The target was a protein annotated as a predicted transcriptional regulator. Its binding site was largely helical, combining a mostly polar patch near the N terminus with hydrophobic and charged residues from the C-terminal half of the chain.

Target sequence: MPDNKSLKPTESELEILQVLWDKGNATVREVHENLLTFKDVGYTTTLKLMQIMNEKGLVKRNDSFRTHIYKAAVNKEVTQKYMLNKFVSNLFGGSSSQLVMQALGDGKVTPEELDEIQSMLDQLKKKD

The starting binder was a helical miniprotein of 63 residues: SEKERRAIRLIRFIAKLISRIKGDEESANEARSIADRLENGEITADQAEDEFYRLIMRVAENQ

Structure prediction before any mutation:
Amino acid sequence: MPDNKSLKPTESELEILQVLWDKGNATVREVHENLLTFKDVGYTTTLKLMQIMNEKGLVKRNDSFRTHIYKAAVNKEVTQKYMLNKFVSNLFGGSSSQLVMQALGDGKVTPEELDEIQSMLDQLKKKD
Amino acid sequence: SEKERRAIRLIRFIAKLISRIKGDEESANEARSIADRLENGEITADQAEDEFYRLIMRVAENQ
Repeated sequence: MPDNKSLKPTESELEILQVLWDKGNATVREVHENLLTFKDVGYTTTLKLMQIMNEKGLVKRNDSFRTHIYKAAVNKEVTQKYMLNKFVSNLFGGSSSQLVMQALGDGKVTPEELDEIQSMLDQLKKKD
Repeated sequence: SEKERRAIRLIRFIAKLISRIKGDEESANEARSIADRLENGEITADQAEDEFYRLIMRVAENQ
């Protein structure tokens, strides 16, 4: 699979990935039942989205069985790092220094907060 | 645990960013609720992480 353009899940796609990362693999019905624990969504909506995610390369469908089984095609930790980087980029134009400066505005940063900022920056630098 | 304490601090830091940078107090309060429920033992660290990433994706999409 190319490591291209479409490894950027939407919120709804992330919700499905989170179910698959937890279960390892699942049918559409199993994913839908899990989603219902925290959102109101129709089965057909879930089915269509999982088909789209398969086309985009976010999940893989195994057609060897009568009931199609899906698994995530993207690594959880890699995807989470990407999502955090996207969040930072959208807020600050991609500068982690700007994120720190804006958060500190007129306030004081505790030593514990400094450690967390450093850890977040280190995670953004590290690649899995 | 240490993992839980780190998660709580990170989530609260992100809540500050959402409030200060975007002025989105509803999302910031949602982030604070995640941290509070994790601290109070109402959800697990894995559940808090999942909720957190859903929240930041939604905030990022609502430019």

All structures and changes in binding described here were computed, and none was measured. Each trial made one or two replacements in the parent sequence, meaning the best binder up to that point, and a variant became the new parent only if it ranked higher.

Trial 1 tested E49R/R54N in binder helix 3. Glu49 had formed a salt bridge with target Lys76, while Arg54 had lain against target Glu15, Gln18 and Phe38 and hydrogen-bonded to Gln18. The variant was predicted to bind far less tightly than the parent sequence. It could not be placed reliably on the target. Reversing a charge beside Lys76 and removing one beside Glu15 probably spoiled the electrostatic match, although the two effects were not separated.

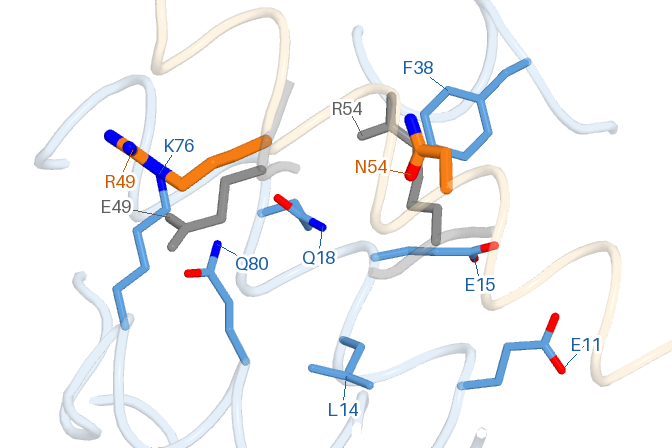
E49R/R54N, with old side chains in gray, new ones in orange and target residues, including Glu15, Gln18, Phe38 and Lys76, in blue. Here and below, any dashes link polar atoms that lie close in one sampled model; a bond that most other predictions lack is treated as absent in the text.

Trial 2 introduced K16F in helix 1, where Lys16 had paired with target Glu113. In the model, this variant engaged the target more strongly than the parent did, and it became the new parent. Phe16 made no persistent contact, but binder Leu10 and Phe52 now met target Leu84, while binder Arg9 and Ala60 lost their links to target Glu116 and Asn90, respectively. The benefit may have come indirectly, through better hydrophobic packing around Leu84.

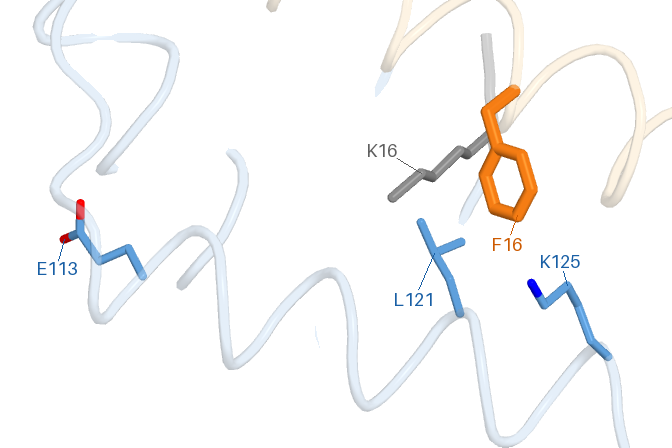
K16F, shown with target Glu113, Leu121 and Lys125.

Trial 3 combined F52L/R54K in helix 3. Phe52 had rested on target Leu84, and Arg54 had touched target Glu15 and Phe38 and hydrogen-bonded to Gln18. The binder bearing both was expected to adhere less well than the parent. Leu52 had no lasting contact, and binder Leu10 also left Leu84. Lys54 reached Glu15 and Gln18 but lacked the hydrogen bond and the Phe38 contact. Either the smaller hydrophobe or the missing guanidinium group could have been responsible.

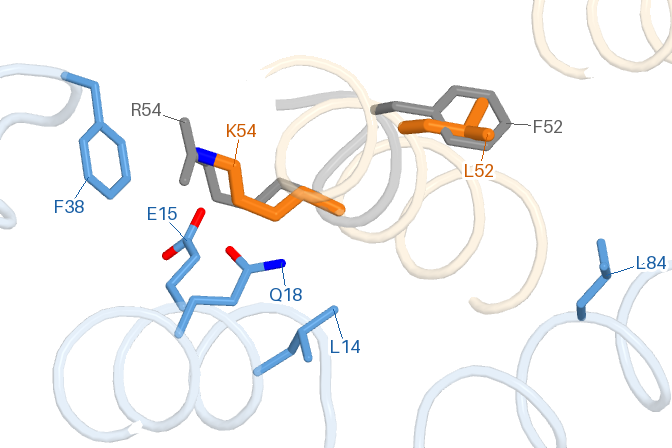
F52L/R54K, with target Glu15, Gln18, Phe38 and Leu84.

In trial 4, I56K replaced a helix 3 isoleucine that had sat against target Leu84 and Phe87. Taken alone, it gave far weaker predicted binding than the parent sequence. No dependable model of the complex emerged, plausibly because burying a charged amine among nonpolar side chains is costly.

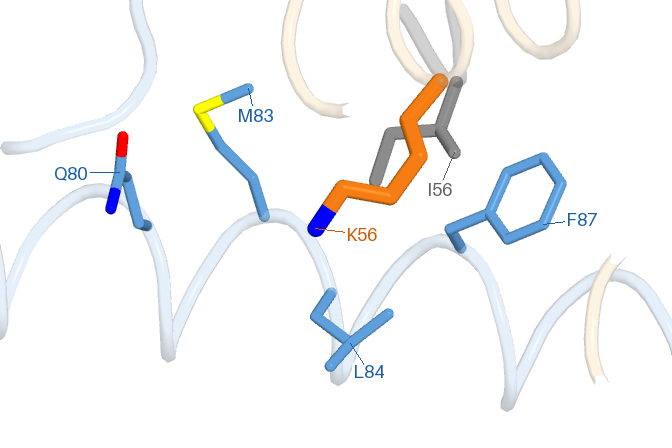
I56K overlaid on the parent pose, beside target Met83, Leu84 and Phe87.

Trial 5 made I14Y in helix 1, where Ile14 had also contacted target Leu84 and Phe87. The modelled variant engaged the target less strongly than the parent did. Tyr14 kept both contacts and reached target Met120, but binder Leu10 came away from Leu84, and the salt bridge to target Lys76 passed from binder Asp50 to Glu49. The bulky ring may have disturbed the neighbouring packing despite its longer reach.

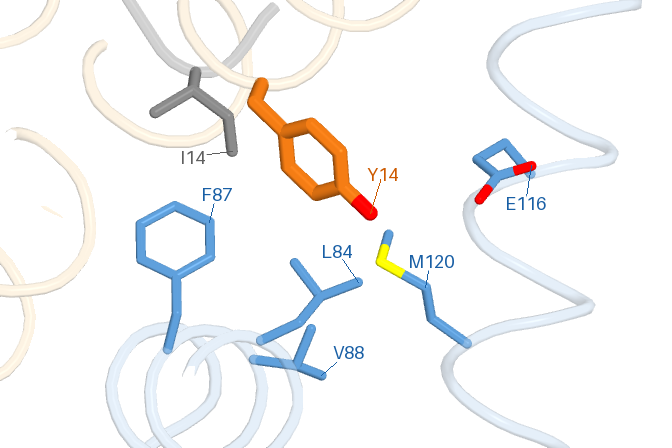
I14Y among target Leu84, Phe87, Val88 and Met120.

Trial 6 examined Y53Q, at a helix 3 tyrosine that had spanned target Gln80, Met83 and Leu84. The binder bearing it was predicted to hold the target less well than the parent. Gln53 retained only Gln80, suggesting that a narrow polar side chain could not cover the methionine and leucine as the ring had.

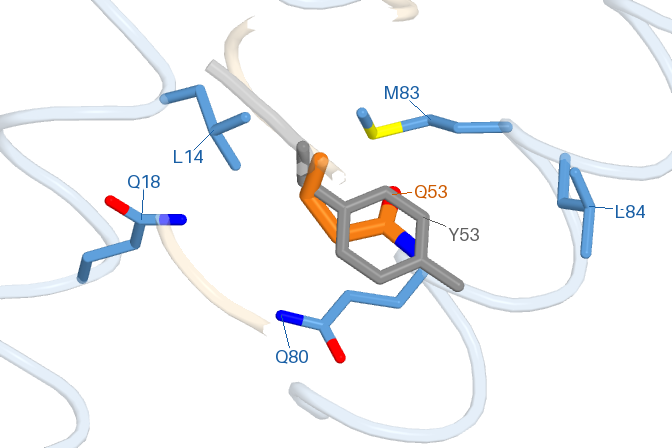
Y53Q, with target Gln80, Met83 and Leu84.

Trial 7 placed A28V in helix 2, where Ala28 had made no sustained contact with the target. On its own, this replacement was computed to bind less tightly than the parent. Val28 also stayed off the interface, yet binder Phe52 lost target Leu84, binder Arg20 approached the like-charged target Lys125, and binder Phe13 gained target Leu104 and Leu114. A branched residue less suited to helices may have altered the binder's own packing, but no direct contact explained the result.

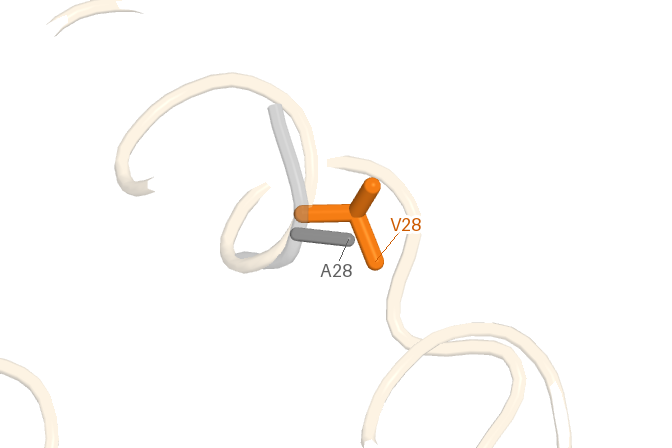
A28V, with the parent binder overlaid on the variant pose and no target residue near enough to draw.

Trial 8 paired F13L/A60V. Phe13, in helix 1, had lain on target Ile117 and Leu121, and Ala60, in helix 3, had only grazed target Phe87. The variant was predicted to engage the target about as strongly as the parent, which was retained. Leu13 merely brushed its two partners, whereas Val60 settled against Phe87. A loss at one position may have offset a gain at the other, or both may have mattered little.

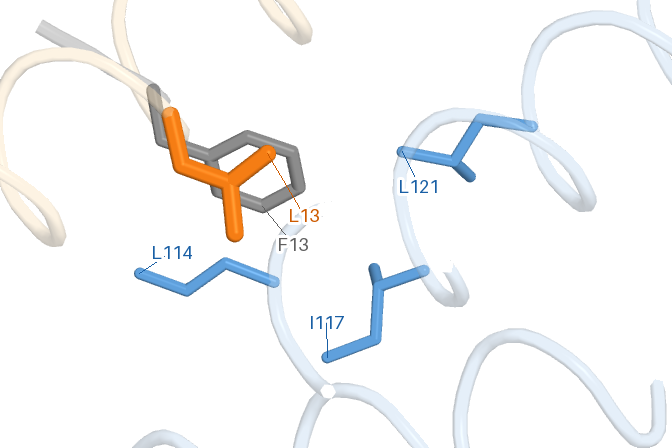
F13L near target Leu114, Ile117 and Leu121.

Trial 9 used Y53F to remove the hydroxyl from the binder ring that had covered target Gln80, Met83 and Leu84. This binder was expected to adhere about as well as the parent and was not carried forward. Phe53 preserved the same contacts, implying that the ring, more than the hydroxyl, was the useful part of the tyrosine.

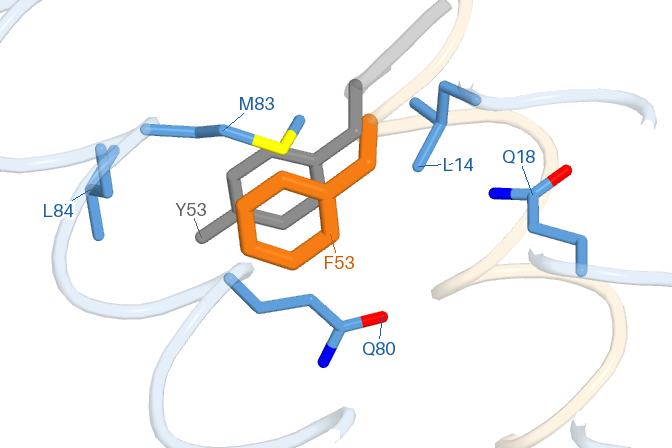
Y53F, shown with target Gln80, Met83 and Leu84.

Trial 10 tested F13V/D50H. Binder Phe13 had touched target Ile117 and Leu121, while Asp50, in helix 3, had made a salt bridge to target Lys76 and both packing and a backbone hydrogen bond to target Gln18. Together, the replacements gave weaker predicted binding than the parent. The binder shifted, Val13 kept only Ile117, and binder Phe52 left target Leu84. His50 held Gln18 and hydrogen-bonded to target Asp22, while binder Glu49 took over Lys76. Reduced hydrophobic contact was a plausible cause, though neither replacement was isolated.

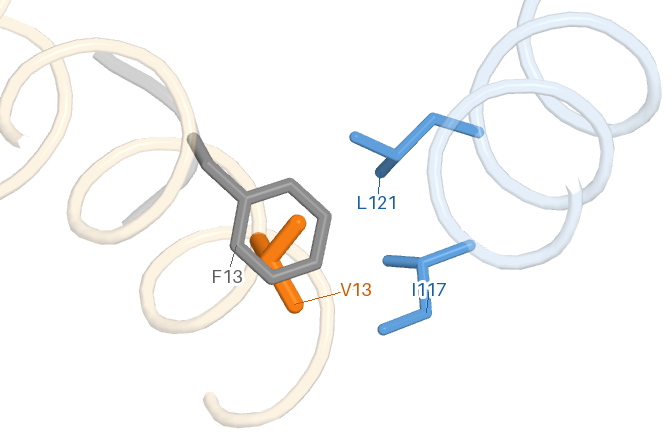
F13V beside target Ile117 and Leu121.

Trial 11 introduced I56M/R58Y in helix 3, where Ile56 had contacted target Leu84 and Phe87, and Arg58 target Glu11. In the model, the variant engaged the target about as strongly as the parent did, so the parent stood. Met56 kept both partners and added target Met83, and Tyr58 still lay against Glu11. Position 56 apparently accommodated another nonpolar side chain of similar size.

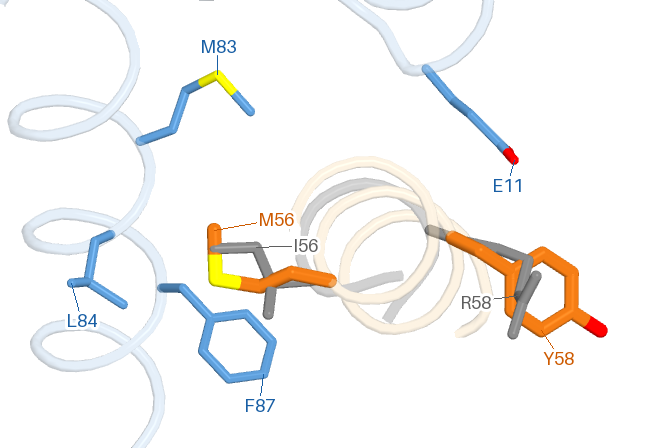
I56M/R58Y, with target Glu11, Met83, Leu84 and Phe87.

In trial 12, Y53E put an acid in place of the binder tyrosine that had rested on target Gln80, Met83 and Leu84. The resulting binder was predicted to adhere far less well than the parent. Its position on the target was left uncertain. The penalty exceeded that of the similarly sized glutamine, probably because a charge beside nonpolar residues compounded the loss of the ring.

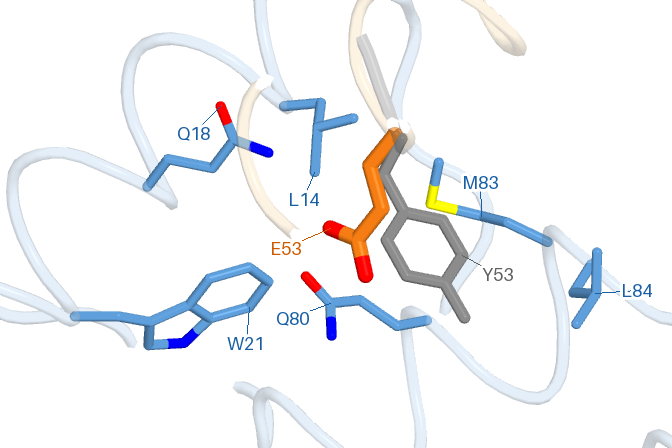
Y53E overlaid on the parent pose, near target Gln80, Met83 and Leu84.

Trial 13 made R58M, at the helix 3 arginine that had leaned on target Glu11. Taken alone, it was expected to bind about as tightly as the parent and was not kept. Met58 maintained the Glu11 contact. As with tyrosine at this position, a positive charge seemed dispensable despite the acidic neighbour.

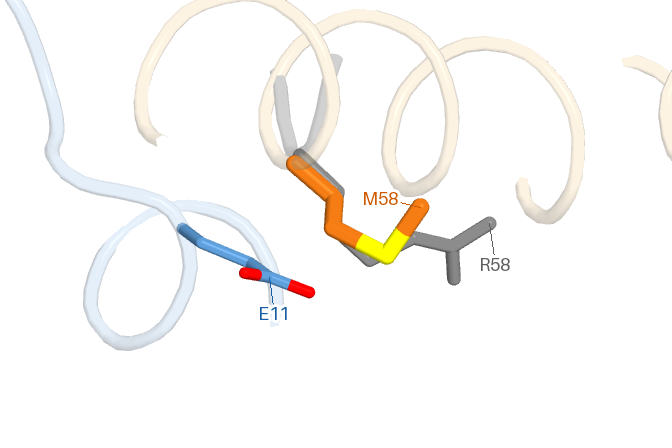
R58M next to target Glu11.

Trial 14 examined I14R, at the binder isoleucine that had abutted target Leu84 and Phe87. The variant was computed to engage the target less strongly than the parent. Arg14 kept Phe87 and formed a salt bridge with target Glu116, but the binder moved, and its positions 10, 14 and 52 all lost Leu84. Binder Leu17 also left target Phe92. The new ion pair apparently did not repay the disrupted hydrophobic packing.

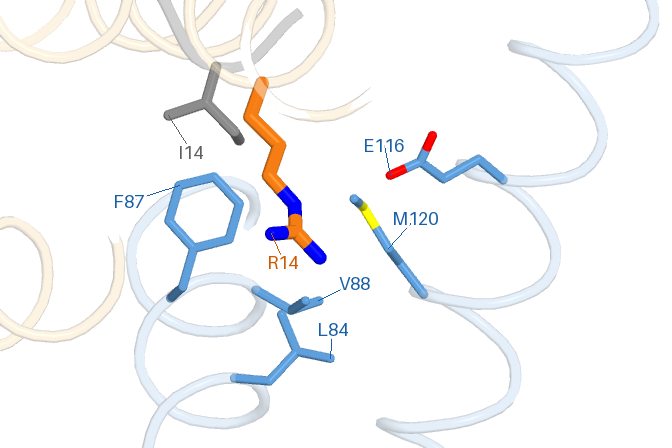
I14R, with target Leu84, Phe87, Glu116 and Met120.

Trial 15 tried I14K at the same position facing target Leu84 and Phe87. The binder bearing it was predicted to hold the target far less well than the parent. No reliable bound arrangement was obtained. Lysine's compact charge may have been harder to accommodate on this nonpolar surface than that of the longer arginine, which had reached target Glu116.

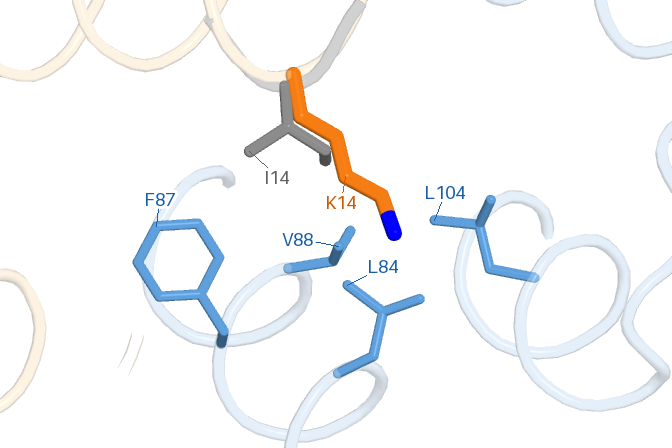
I14K overlaid on the parent pose, among target Leu84, Phe87, Val88 and Leu104.

Trial 16 introduced K22L in helix 1, where Lys22 had lain against target Leu91. This single replacement gave tighter predicted binding than the parent sequence and was carried forward alongside K16F. Leu22 touched the same target leucine, with no contact changes elsewhere. An uncharged aliphatic side chain probably suited that partner better and cost less to shield from water.

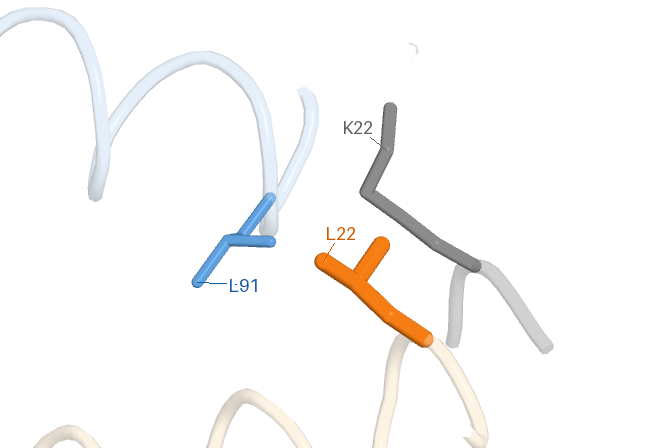
K22L beside target Leu91.

Trial 17 combined F13Q/Y53Q. In the new parent, Phe13 had contacted target Leu104, Leu114 and Ile117, and Tyr53 target Gln80 and Met83. The variant was predicted to engage the target far less strongly than the parent did. The complex could not be modelled with confidence. Y53Q had already been unfavourable in the previous parent, and removing a ring from each contacting helix likely weakened two parts of the interface at once.

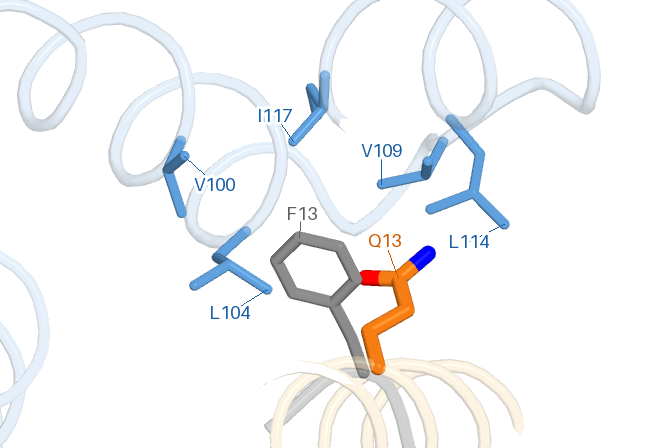
F13Q overlaid on the parent pose, with target Leu104, Leu114 and Ile117.

Trial 18 tested E4K/M57A. Glu4, in helix 1, had no regular target partner, whereas Met57, in helix 3, had touched target Lys8, Thr10, Glu11 and Met83. The binder bearing both was predicted to adhere far better than the parent and replaced it. Lys4 remained off the interface, Ala57 touched only Glu11, and binder Glu61 gained contact with Thr10. The smaller residue may have let helix 3 seat more comfortably, or the charge reversal may have improved the overall electrostatics. Neither could be credited alone.

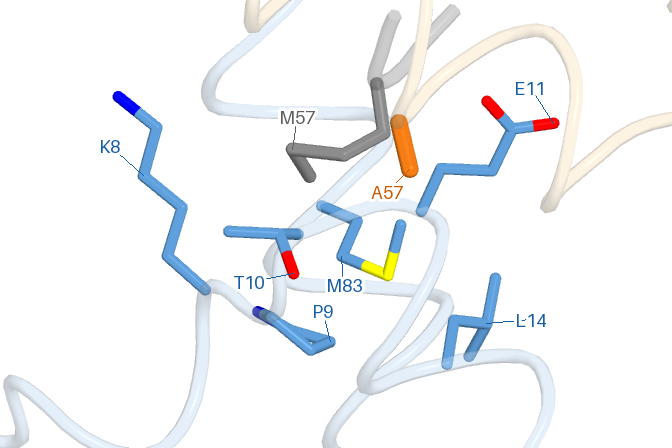
M57A, with target Lys8, Thr10, Glu11 and Met83.

Trial 19 made F13Y, at a binder ring that now rested on target Ile117 and Met120. Taken alone, it was expected to bind about as tightly as the parent and was not adopted. Tyr13 made no consistent target contact, so the contacts did not readily explain the unchanged ranking.

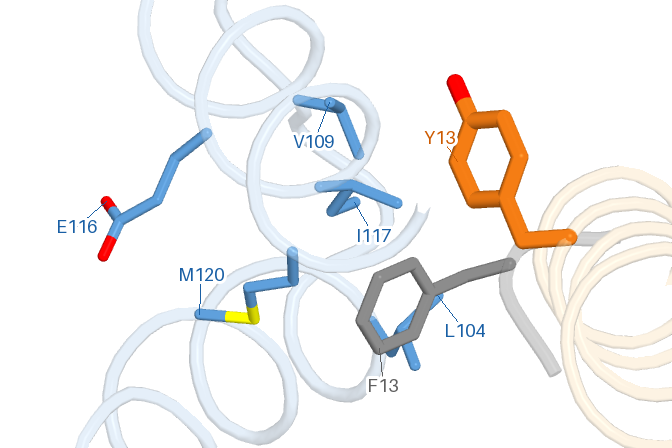
F13Y near target Leu104, Ile117 and Met120.

The best design overall was the trial 18 variant, which carried E4K/K16F/K22L/M57A. Its interface was modelled with confidence, and its predicted binding was far stronger than that of the starting binder.

Final sequence: SEKKRRAIRLIRFIAFLISRILGDEESANEARSIADRLENGEITADQAEDEFYRLIARVAENQ

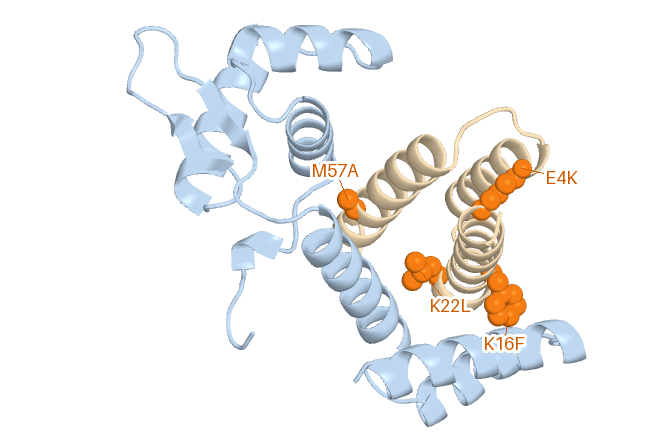
The whole final complex, with the target in pale blue, the binder in pale orange and side chains that differ from the start as orange spheres.

Overall, the predictions favored a nonpolar face, built from binder helices 1 and 3, over target Leu84, Phe87, Leu91 and Phe92. In the final model, binder Leu10, Ile14 and Phe52 covered Leu84, binder Ile18, Ile56 and Val59 covered Phe87, and binder Leu17, Ile21 and Leu22 gathered at Leu91. The preferred binder residues were isoleucine at 14, leucine over lysine at 22, an aromatic ring at 53, and isoleucine or methionine at 56. Phenylalanine was favored over lysine at 16, where it ultimately lay against target Glu113 and Ile117.

At the polar edge, the best-ranked binder kept Asp50 against target Gln18 and Lys76, and Arg54 against target Glu15 and Gln18, although neither position was varied alone. Alanine at binder position 57 was favored in combination with lysine at 4. Position 58 tolerated uncharged residues, and position 13 tolerated tyrosine. The predictions argued most clearly against a charge at binder positions 14, 53 or 56, even one that formed a new salt bridge. They also disfavored tyrosine at 14, glutamine at 53, valine at 28 and the E49R/R54N pair.